# Substitutions in a minibinder against a Bacillus tautomerase-like protein

The binder covers an exposed strand and the neighboring helix of a 4-oxalocrotonate tautomerase-like domain-containing protein from the Bacillus cereus group. A 74-residue minibinder, it starts with its first strand paired to the target's strand and its helix resting against the target's helix. Every structure and binding outcome here comes from computation, not experiment.

Target sequence: MPIATIKTFKGALSKEQKVELHKRFADLMVEIEGKGNEEFRKFVILAIEEEEPINMGIGGVGGTDDIVKRITGIKEQS

Starting binder: GEIVFEVRFQSDIPDPEAPSGIHPVAFTLTVDERLRGVARPERPPLSRQARRIRERYIRLLADVLGVKRLVIRD

Folding the sequences together gives this model.
Amino acid sequence: MPIATIKTFKGALSKEQKVELHKRFADLMVEIEGKGNEEFRKFVILAIEEEEPINMGIGGVGGTDDIVKRITGIKEQS
Amino acid sequence: GEIVFEVRFQSDIPDPEAPSGIHPVAFTLTVDERLRGVARPERPPLSRQARRIRERYIRLLADVLGVKRLVIRD
Repeated sequence: MPIATIKTFKGALSKEQKVELHKRFADLMVEIEGKGNEEFRKFVILAIEEEEPINMGIGGVGGTDDIVKRITGIKEQS
Repeated sequence: GEIVFEVRFQSDIPDPEAPSGIHPVAFTLTVDERLRGVARPERPPLSRQARRIRERYIRLLADVLGVKRLVIRD
């Protein structure tokens, strides 16, 4: 049973990117671990965990939207 | 800007040739070198099969994010 967890900040992934991650991770595991057996798909687990920026600190500093955007590589304000 | 994720993967793959009947695969990816000063999970040694899954997962993430490659720390 393949289990993956992606932990990141809120806003780092769009809804569309999350949908694509779920699909493509399952496709990958069916190919590699499932040996192409589609019945294997039901054993694939992906959890996408998102944290509010204030809940995640770096060096003792809790995140703001600006700090999170700089750390995650999201374009700085627009 | 670099992308920051912590990704964990684990699976117990059935393997009749293993003493326990399974081949465990586990790895953690940390993306973004600016986090090297923070606590991170210790990266365990990877088997050949675990390295293959890890490489495929890295490419999948890069594709979804629309970047050519990810900067991996571990």

All substitutions are in the binder. Each design is built from and compared with the baseline, the best design so far.

## Pro7 and Glu9

If valine 7 to proline and phenylalanine 9 to glutamate were the only changes, would predicted binding remain the same? No, it would decrease.

In the baseline's first strand, Val7 touches target Ile6, and Phe9 nestles against target Pro2, Phe25 and Met29. The variant cannot be placed reliably. Proline disrupts strands and glutamate suits greasy surfaces poorly, so either could be responsible.

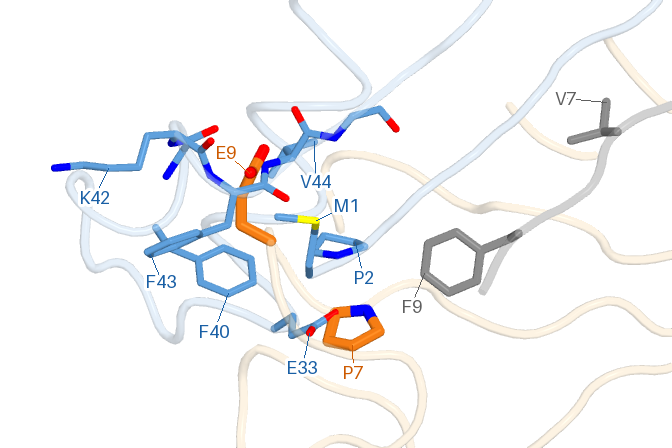
Pro7 and Glu9 on the earlier pose near target Pro2, Glu33 and Phe43, with old side chains gray, new ones orange and target residues blue. These views use one predicted model apiece and draw its polar contacts as dashes; the description keeps to bonds found in a majority of the models.

## Val2 and Tyr5

Is predicted binding better after glutamate 2 to valine and phenylalanine 5 to tyrosine? Not better; it is about the same.

Val2 gains contact with target Ala12. Phe5 lies against target Ile6, Thr8 and Leu13, whereas Tyr5 meets Lys7, Thr8 and Met56 and pairs its backbone with Lys7. Binder Val4 loses its hydrogen bond to target Thr8, so gains and losses may cancel.

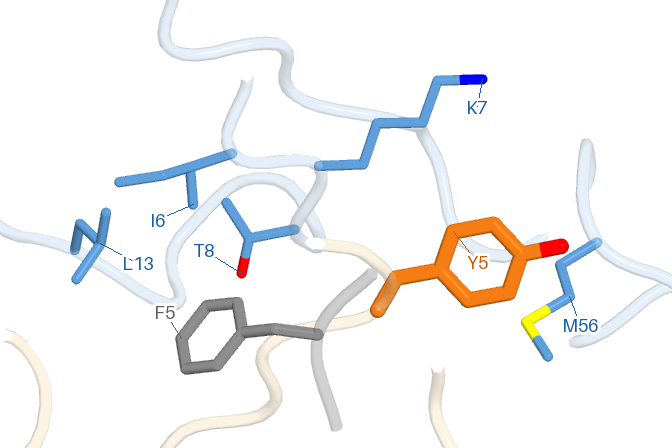
Phenylalanine 5 to tyrosine, with target Lys7, Thr8 and Met56.

## Ile56 and Arg57

With arginine 56 to isoleucine and tyrosine 57 to arginine, is predicted binding stronger or weaker? Weaker.

In the baseline's helix, Arg56 leans on target Leu28 and Ile32 and forms a salt bridge with Glu31, while Tyr57 contacts target Ala4 and Phe25. No dependable pose emerges for the variant. Putting charge against that nonpolar patch is one plausible cause.

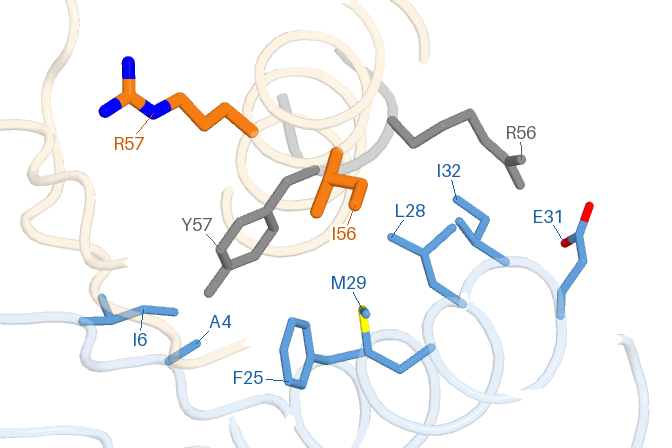
Ile56 and Arg57 on the earlier pose, with target Phe25, Leu28 and Glu31.

## Pro9 and Glu32

How do phenylalanine 9 to proline and aspartate 32 to glutamate affect predicted affinity? It decreases.

The modelled placement becomes uncertain. Proline removes both the ring that meets target Phe25 and Met29 and a backbone hydrogen-bond donor. Asp32, in the binder's second strand, only grazes target Ile71, but its substitution may also contribute.

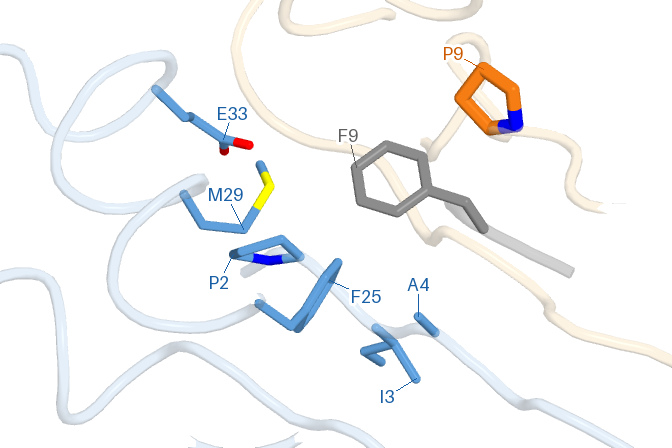
Phenylalanine 9 to proline on the earlier pose, with target Pro2, Phe25 and Met29.

## Lys56

Is the binder predicted to bind better with arginine 56 to lysine? No, about the same.

Lysine keeps the contacts with target Leu28 and Ile32 but loses the salt bridge to Glu31. That bridge appears dispensable here, at least when a long, positive side chain remains.

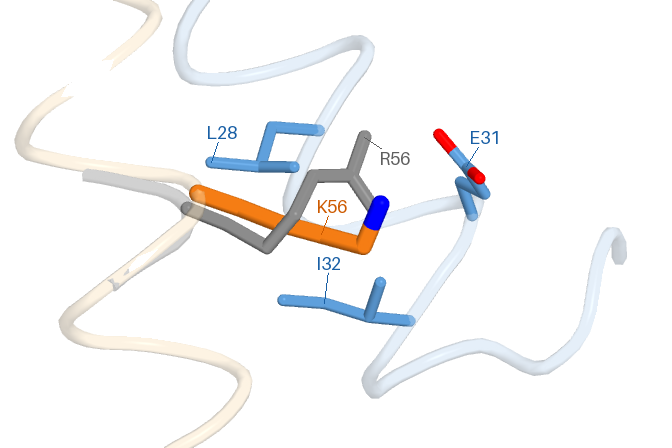
Arginine 56 to lysine, with target Leu28, Glu31 and Ile32.

## Leu8 and Asn32

Would predicted binding stay the same with arginine 8 to leucine and aspartate 32 to asparagine? No, it would decrease.

Arg8 pairs with target Thr5 through its backbone, which leucine could also do, and Asp32 hardly meets the target. The variant has no trustworthy pose, and the baseline's contacts do not explain why.

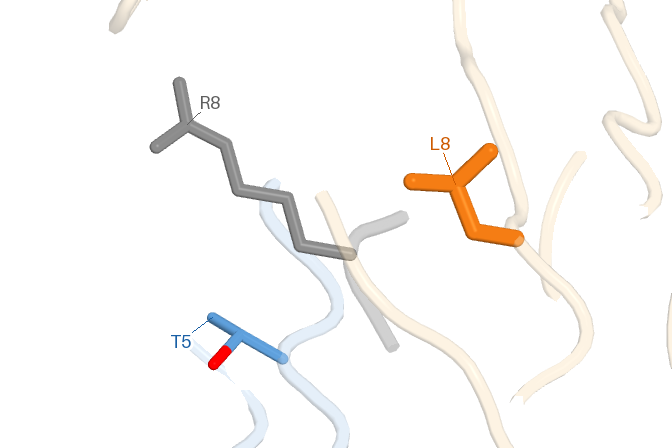
Arginine 8 to leucine on the earlier pose, with target Thr5.

## Lys7, Leu53 and Asn56

Is predicted binding better after valine 7 to lysine, isoleucine 53 to leucine and arginine 56 to asparagine? No, it is worse.

Again the placement is unreliable. Lysine brings charge toward target Ile6, and asparagine offers less reach across target Leu28 and Ile32. Binder Ile53 only brushes target Ile32. The effects cannot be separated.

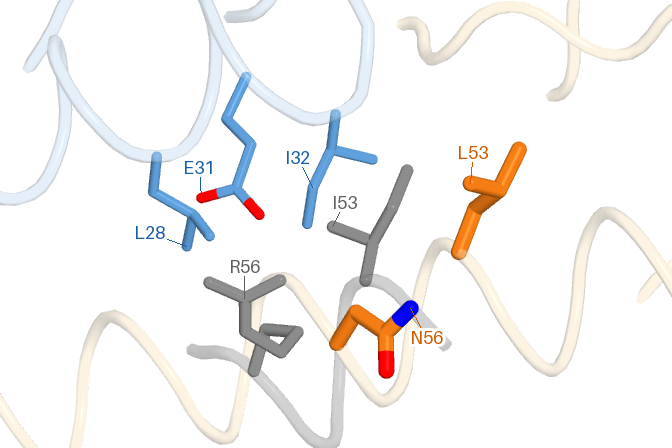
Leu53 and Asn56 on the earlier pose, with target Leu28, Glu31 and Ile32.

## His12 and Ser32

Do aspartate 12 to histidine and aspartate 32 to serine make predicted binding stronger or weaker? Neither; it is about equal, though the result is doubtful.

Loop residue Asp12 has no consistent target contact, and Asp32 has very little. That fits a neutral outcome, but the variant's pose is too uncertain to interpret.

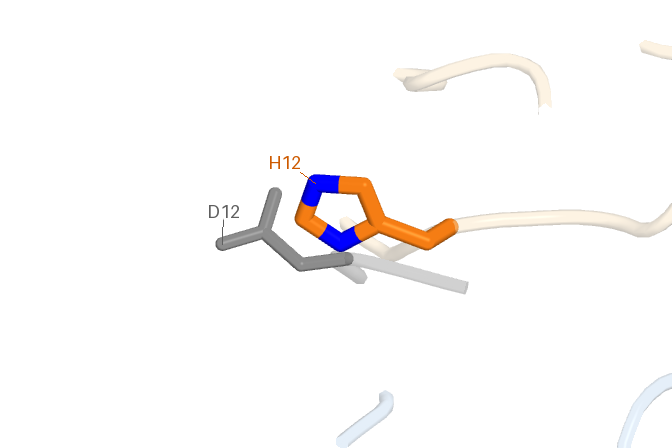
Aspartate 12 to histidine, with no target residue close enough to draw.

## His5 and Glu10

What do phenylalanine 5 to histidine and glutamine 10 to glutamate do to predicted affinity? It increases, and this design becomes the baseline.

The binder shifts. His5 trades phenylalanine's packing for contact with target Ala12 and a hydrogen bond to its backbone. Position 10 switches backbone partners from target Ile3 to Thr5, and binder Arg8 now pairs with target Lys7. The realigned strands may explain the gain, but neither substitution is isolated.

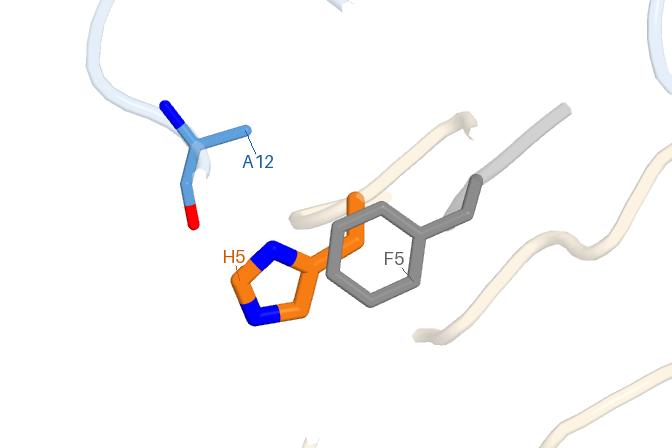
Phenylalanine 5 to histidine near target Ala12, with the old binder laid onto the new pose.

## Ser2, Leu6 and Leu57

Is the binder predicted to bind better with glutamate 2 to serine, glutamate 6 to leucine and tyrosine 57 to leucine? Yes, better, and all three carry forward.

The pose shifts again. Position 2 exchanges contact with target Lys69 for a backbone hydrogen bond to target Asp65. Leu6 pairs with target Lys7, replacing Glu6's contacts with Thr8 and Phe9, while binder Val4 and His5 now hydrogen-bond to target Thr8.

Leu57 touches only target Phe25, where tyrosine also reaches Leu28 and Met29. A smaller side chain may let the binder settle more comfortably, although the credit belongs to the set.

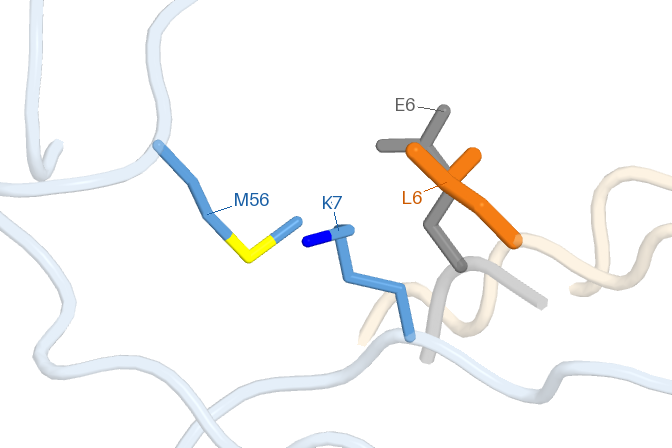
Glutamate 6 to leucine near target Lys7 and Met56, with the old binder laid onto the new pose.

## Val6 and Ile60

If leucine 6 to valine and leucine 60 to isoleucine were the only changes, would predicted binding remain the same? Yes, roughly.

Val6 retains the backbone pairing with target Lys7, and Ile60, in the helix, still rests on target Arg24 and Leu28. Despite some lost packing nearby, these similar aliphatic side chains appear tolerated.

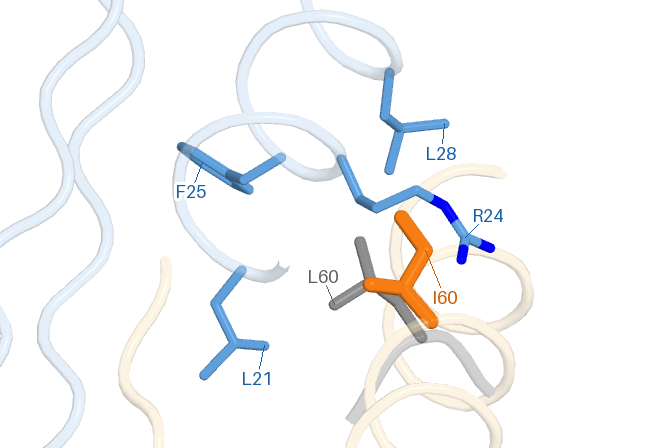
Leucine 60 to isoleucine, with target Arg24 and Leu28.

## Ala52 and Val56

Is predicted binding better after arginine 52 to alanine and arginine 56 to valine? No, it is worse.

Both helix arginines form salt bridges with target Glu31 and lie against Ile32. Ala52 loses steady contact, and Val56 keeps only target Leu28. Lys56 suggests that one bridge is expendable, but removing both, along with the packing, appears costly.

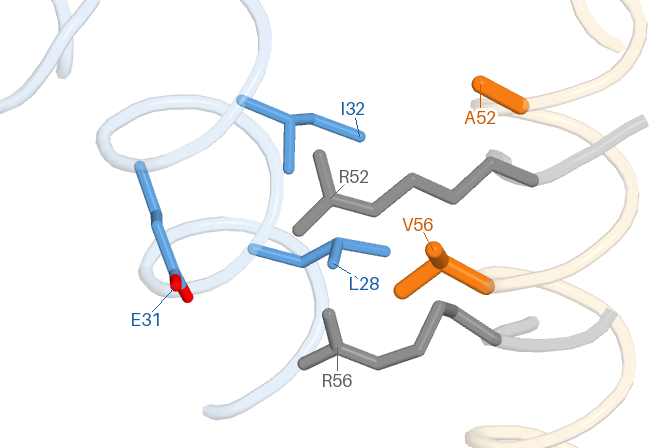
Ala52 and Val56, with target Leu28, Glu31 and Ile32.

## Glu32

With aspartate 32 to glutamate alone, is predicted binding stronger or weaker? Weaker.

Neither side chain contacts the target consistently, so the interface offers no explanation. The result cautions against blaming Pro9 alone for the earlier loss involving Glu32.

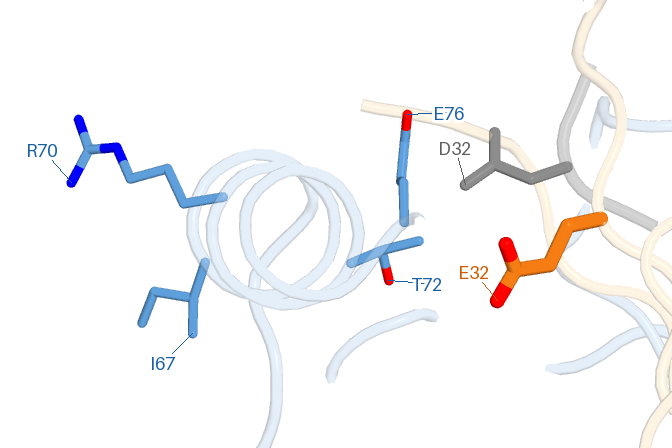
Aspartate 32 to glutamate, with target Ile67, Arg70 and Thr72.

## Ile30

How does threonine 30 to isoleucine affect predicted affinity? It has no discernible effect.

This second-strand position makes no lasting target contact before or after, so the added hydrophobic surface presumably finds no partner.

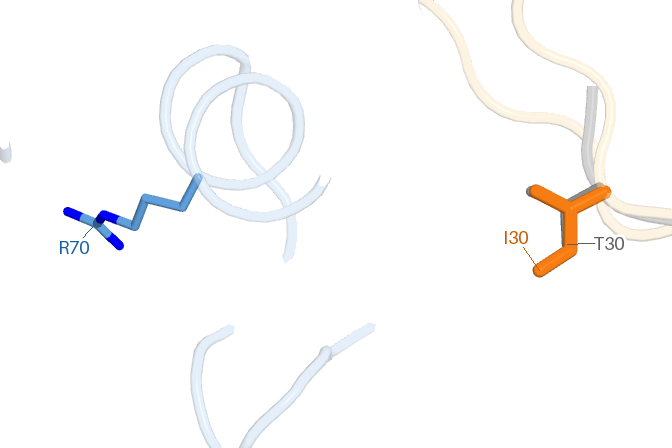
Threonine 30 to isoleucine, with target Arg70.

## Glu6, Gln10 and Tyr57

Is the binder predicted to bind better with leucine 6 to glutamate, glutamate 10 to glutamine and leucine 57 to tyrosine? No, far worse.

These substitutions restore starting residues. Positions 6 and 10 keep their backbone pairing with target Lys7 and Ile3, and Tyr57 adds target Ala4 to its Phe25 contact. However, the pose shifts, and binder Val4 and His5 lose their hydrogen bonds to target Thr8. That rearrangement may outweigh the extra packing.

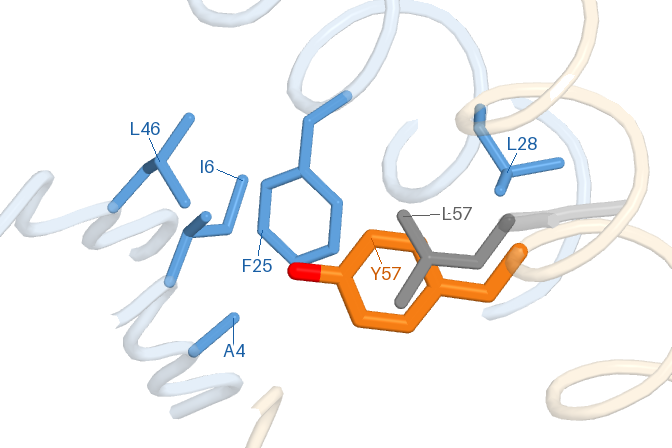
Leucine 57 to tyrosine, with target Ala4, Phe25 and Leu28.

## Leu10 and Phe56

Would predicted binding stay the same with glutamate 10 to leucine and arginine 56 to phenylalanine? No, it would fall sharply.

Leu10 still pairs with target Ile3. Phe56 covers target Leu28 and Ile32 but cannot form the Glu31 salt bridge. Since Lys56 loses that bridge harmlessly, the ring's shape, the missing positive charge or the loss of Glu10 may matter more.

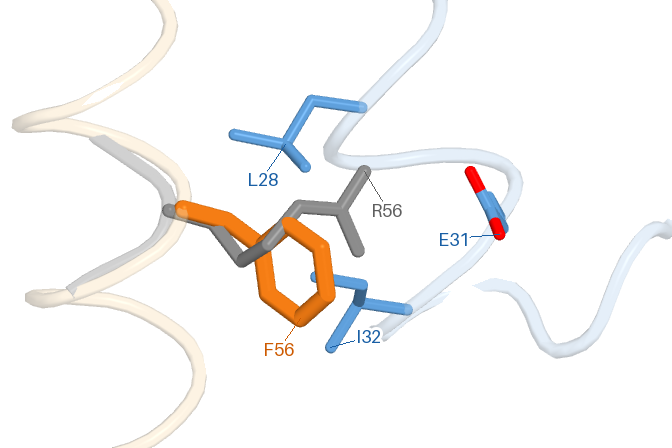
Arginine 56 to phenylalanine, with target Leu28, Glu31 and Ile32.

## Gly20

Is predicted binding better after serine 20 to glycine? Yes, far better, and this design becomes the baseline.

Neither version of this loop residue holds contact with the target. Elsewhere, binder Asp12 gains a hydrogen bond to the backbone of target Met1, binder Ile13 reaches target Phe40, and binder Leu61 meets target Leu21. Glycine permits backbone angles that are difficult for serine, so it may help indirectly by relaxing the loop.

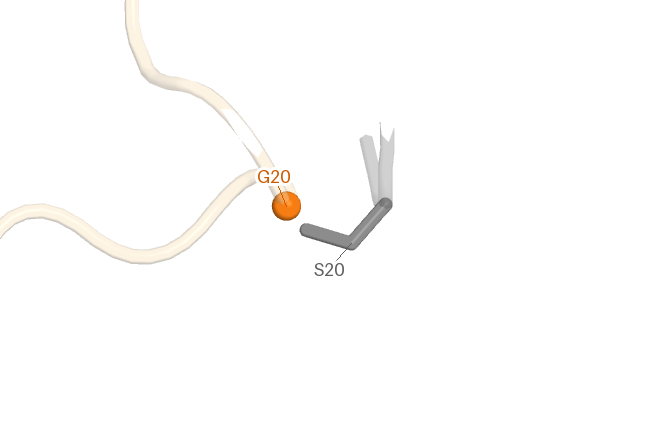
Serine 20 to glycine, with the old binder laid onto the new pose and no target residue close enough to draw.

## Asn8 and Ile60

Do arginine 8 to asparagine and leucine 60 to isoleucine make predicted binding stronger or weaker? Much weaker.

Asn8 still pairs with target Thr5, and Ile60 keeps target Arg24 and Leu28, but the new contacts with target Met1, Phe40 and Leu21 disappear. Ile60 appears tolerated in an earlier design, which casts suspicion on asparagine, a poor strand former, without proving it responsible.

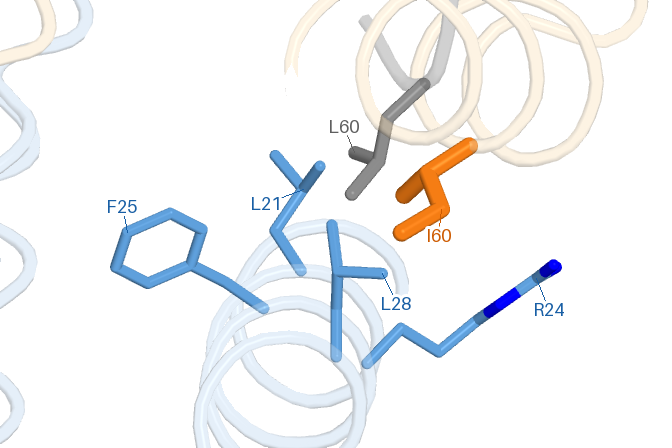
Leucine 60 to isoleucine, with target Leu21, Arg24 and Leu28.

## What this target wants from a binder

The best design overall carries Ser2, His5, Leu6, Glu10, Gly20 and Leu57. It is predicted to bind far better than the start, with a confidently modelled interface.

Final binder: GSIVHLVRFESDIPDPEAPGGIHPVAFTLTVDERLRGVARPERPPLSRQARRIRERLIRLLADVLGVKRLVIRD

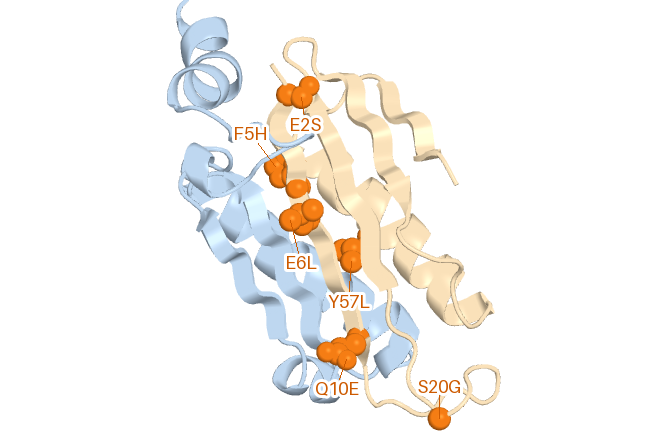
The final complex, with the target pale blue, the binder pale orange and side chains that differ from the start as orange spheres.

The predictions favor a regular strand in which binder Leu6, Arg8 and Glu10 pair with target Lys7, Thr5 and Ile3, and binder Val4 and His5 hydrogen-bond to target Thr8. They favor nonpolar side chains at binder positions 6 and 7, and an aromatic Phe9 against target Pro2, Ala4, Phe25 and Met29.

Along the binder's helix, they favor aliphatic residues at 57, 60, 61 and 64, covering target Leu21, Arg24, Phe25 and Leu28. Long, positive side chains at binder positions 52 and 56 suit target Glu31 and Ile32, while binder Asp63 and Glu33 form salt bridges with target Arg24 and Arg70. Away from the interface, glycine is favored at binder position 20.

The predictions argue against glutamate at binder position 32. More tentatively, because these substitutions come in combinations, they discourage proline or charge at 7 and 9, replacing Arg8, and an uncharged residue at 56.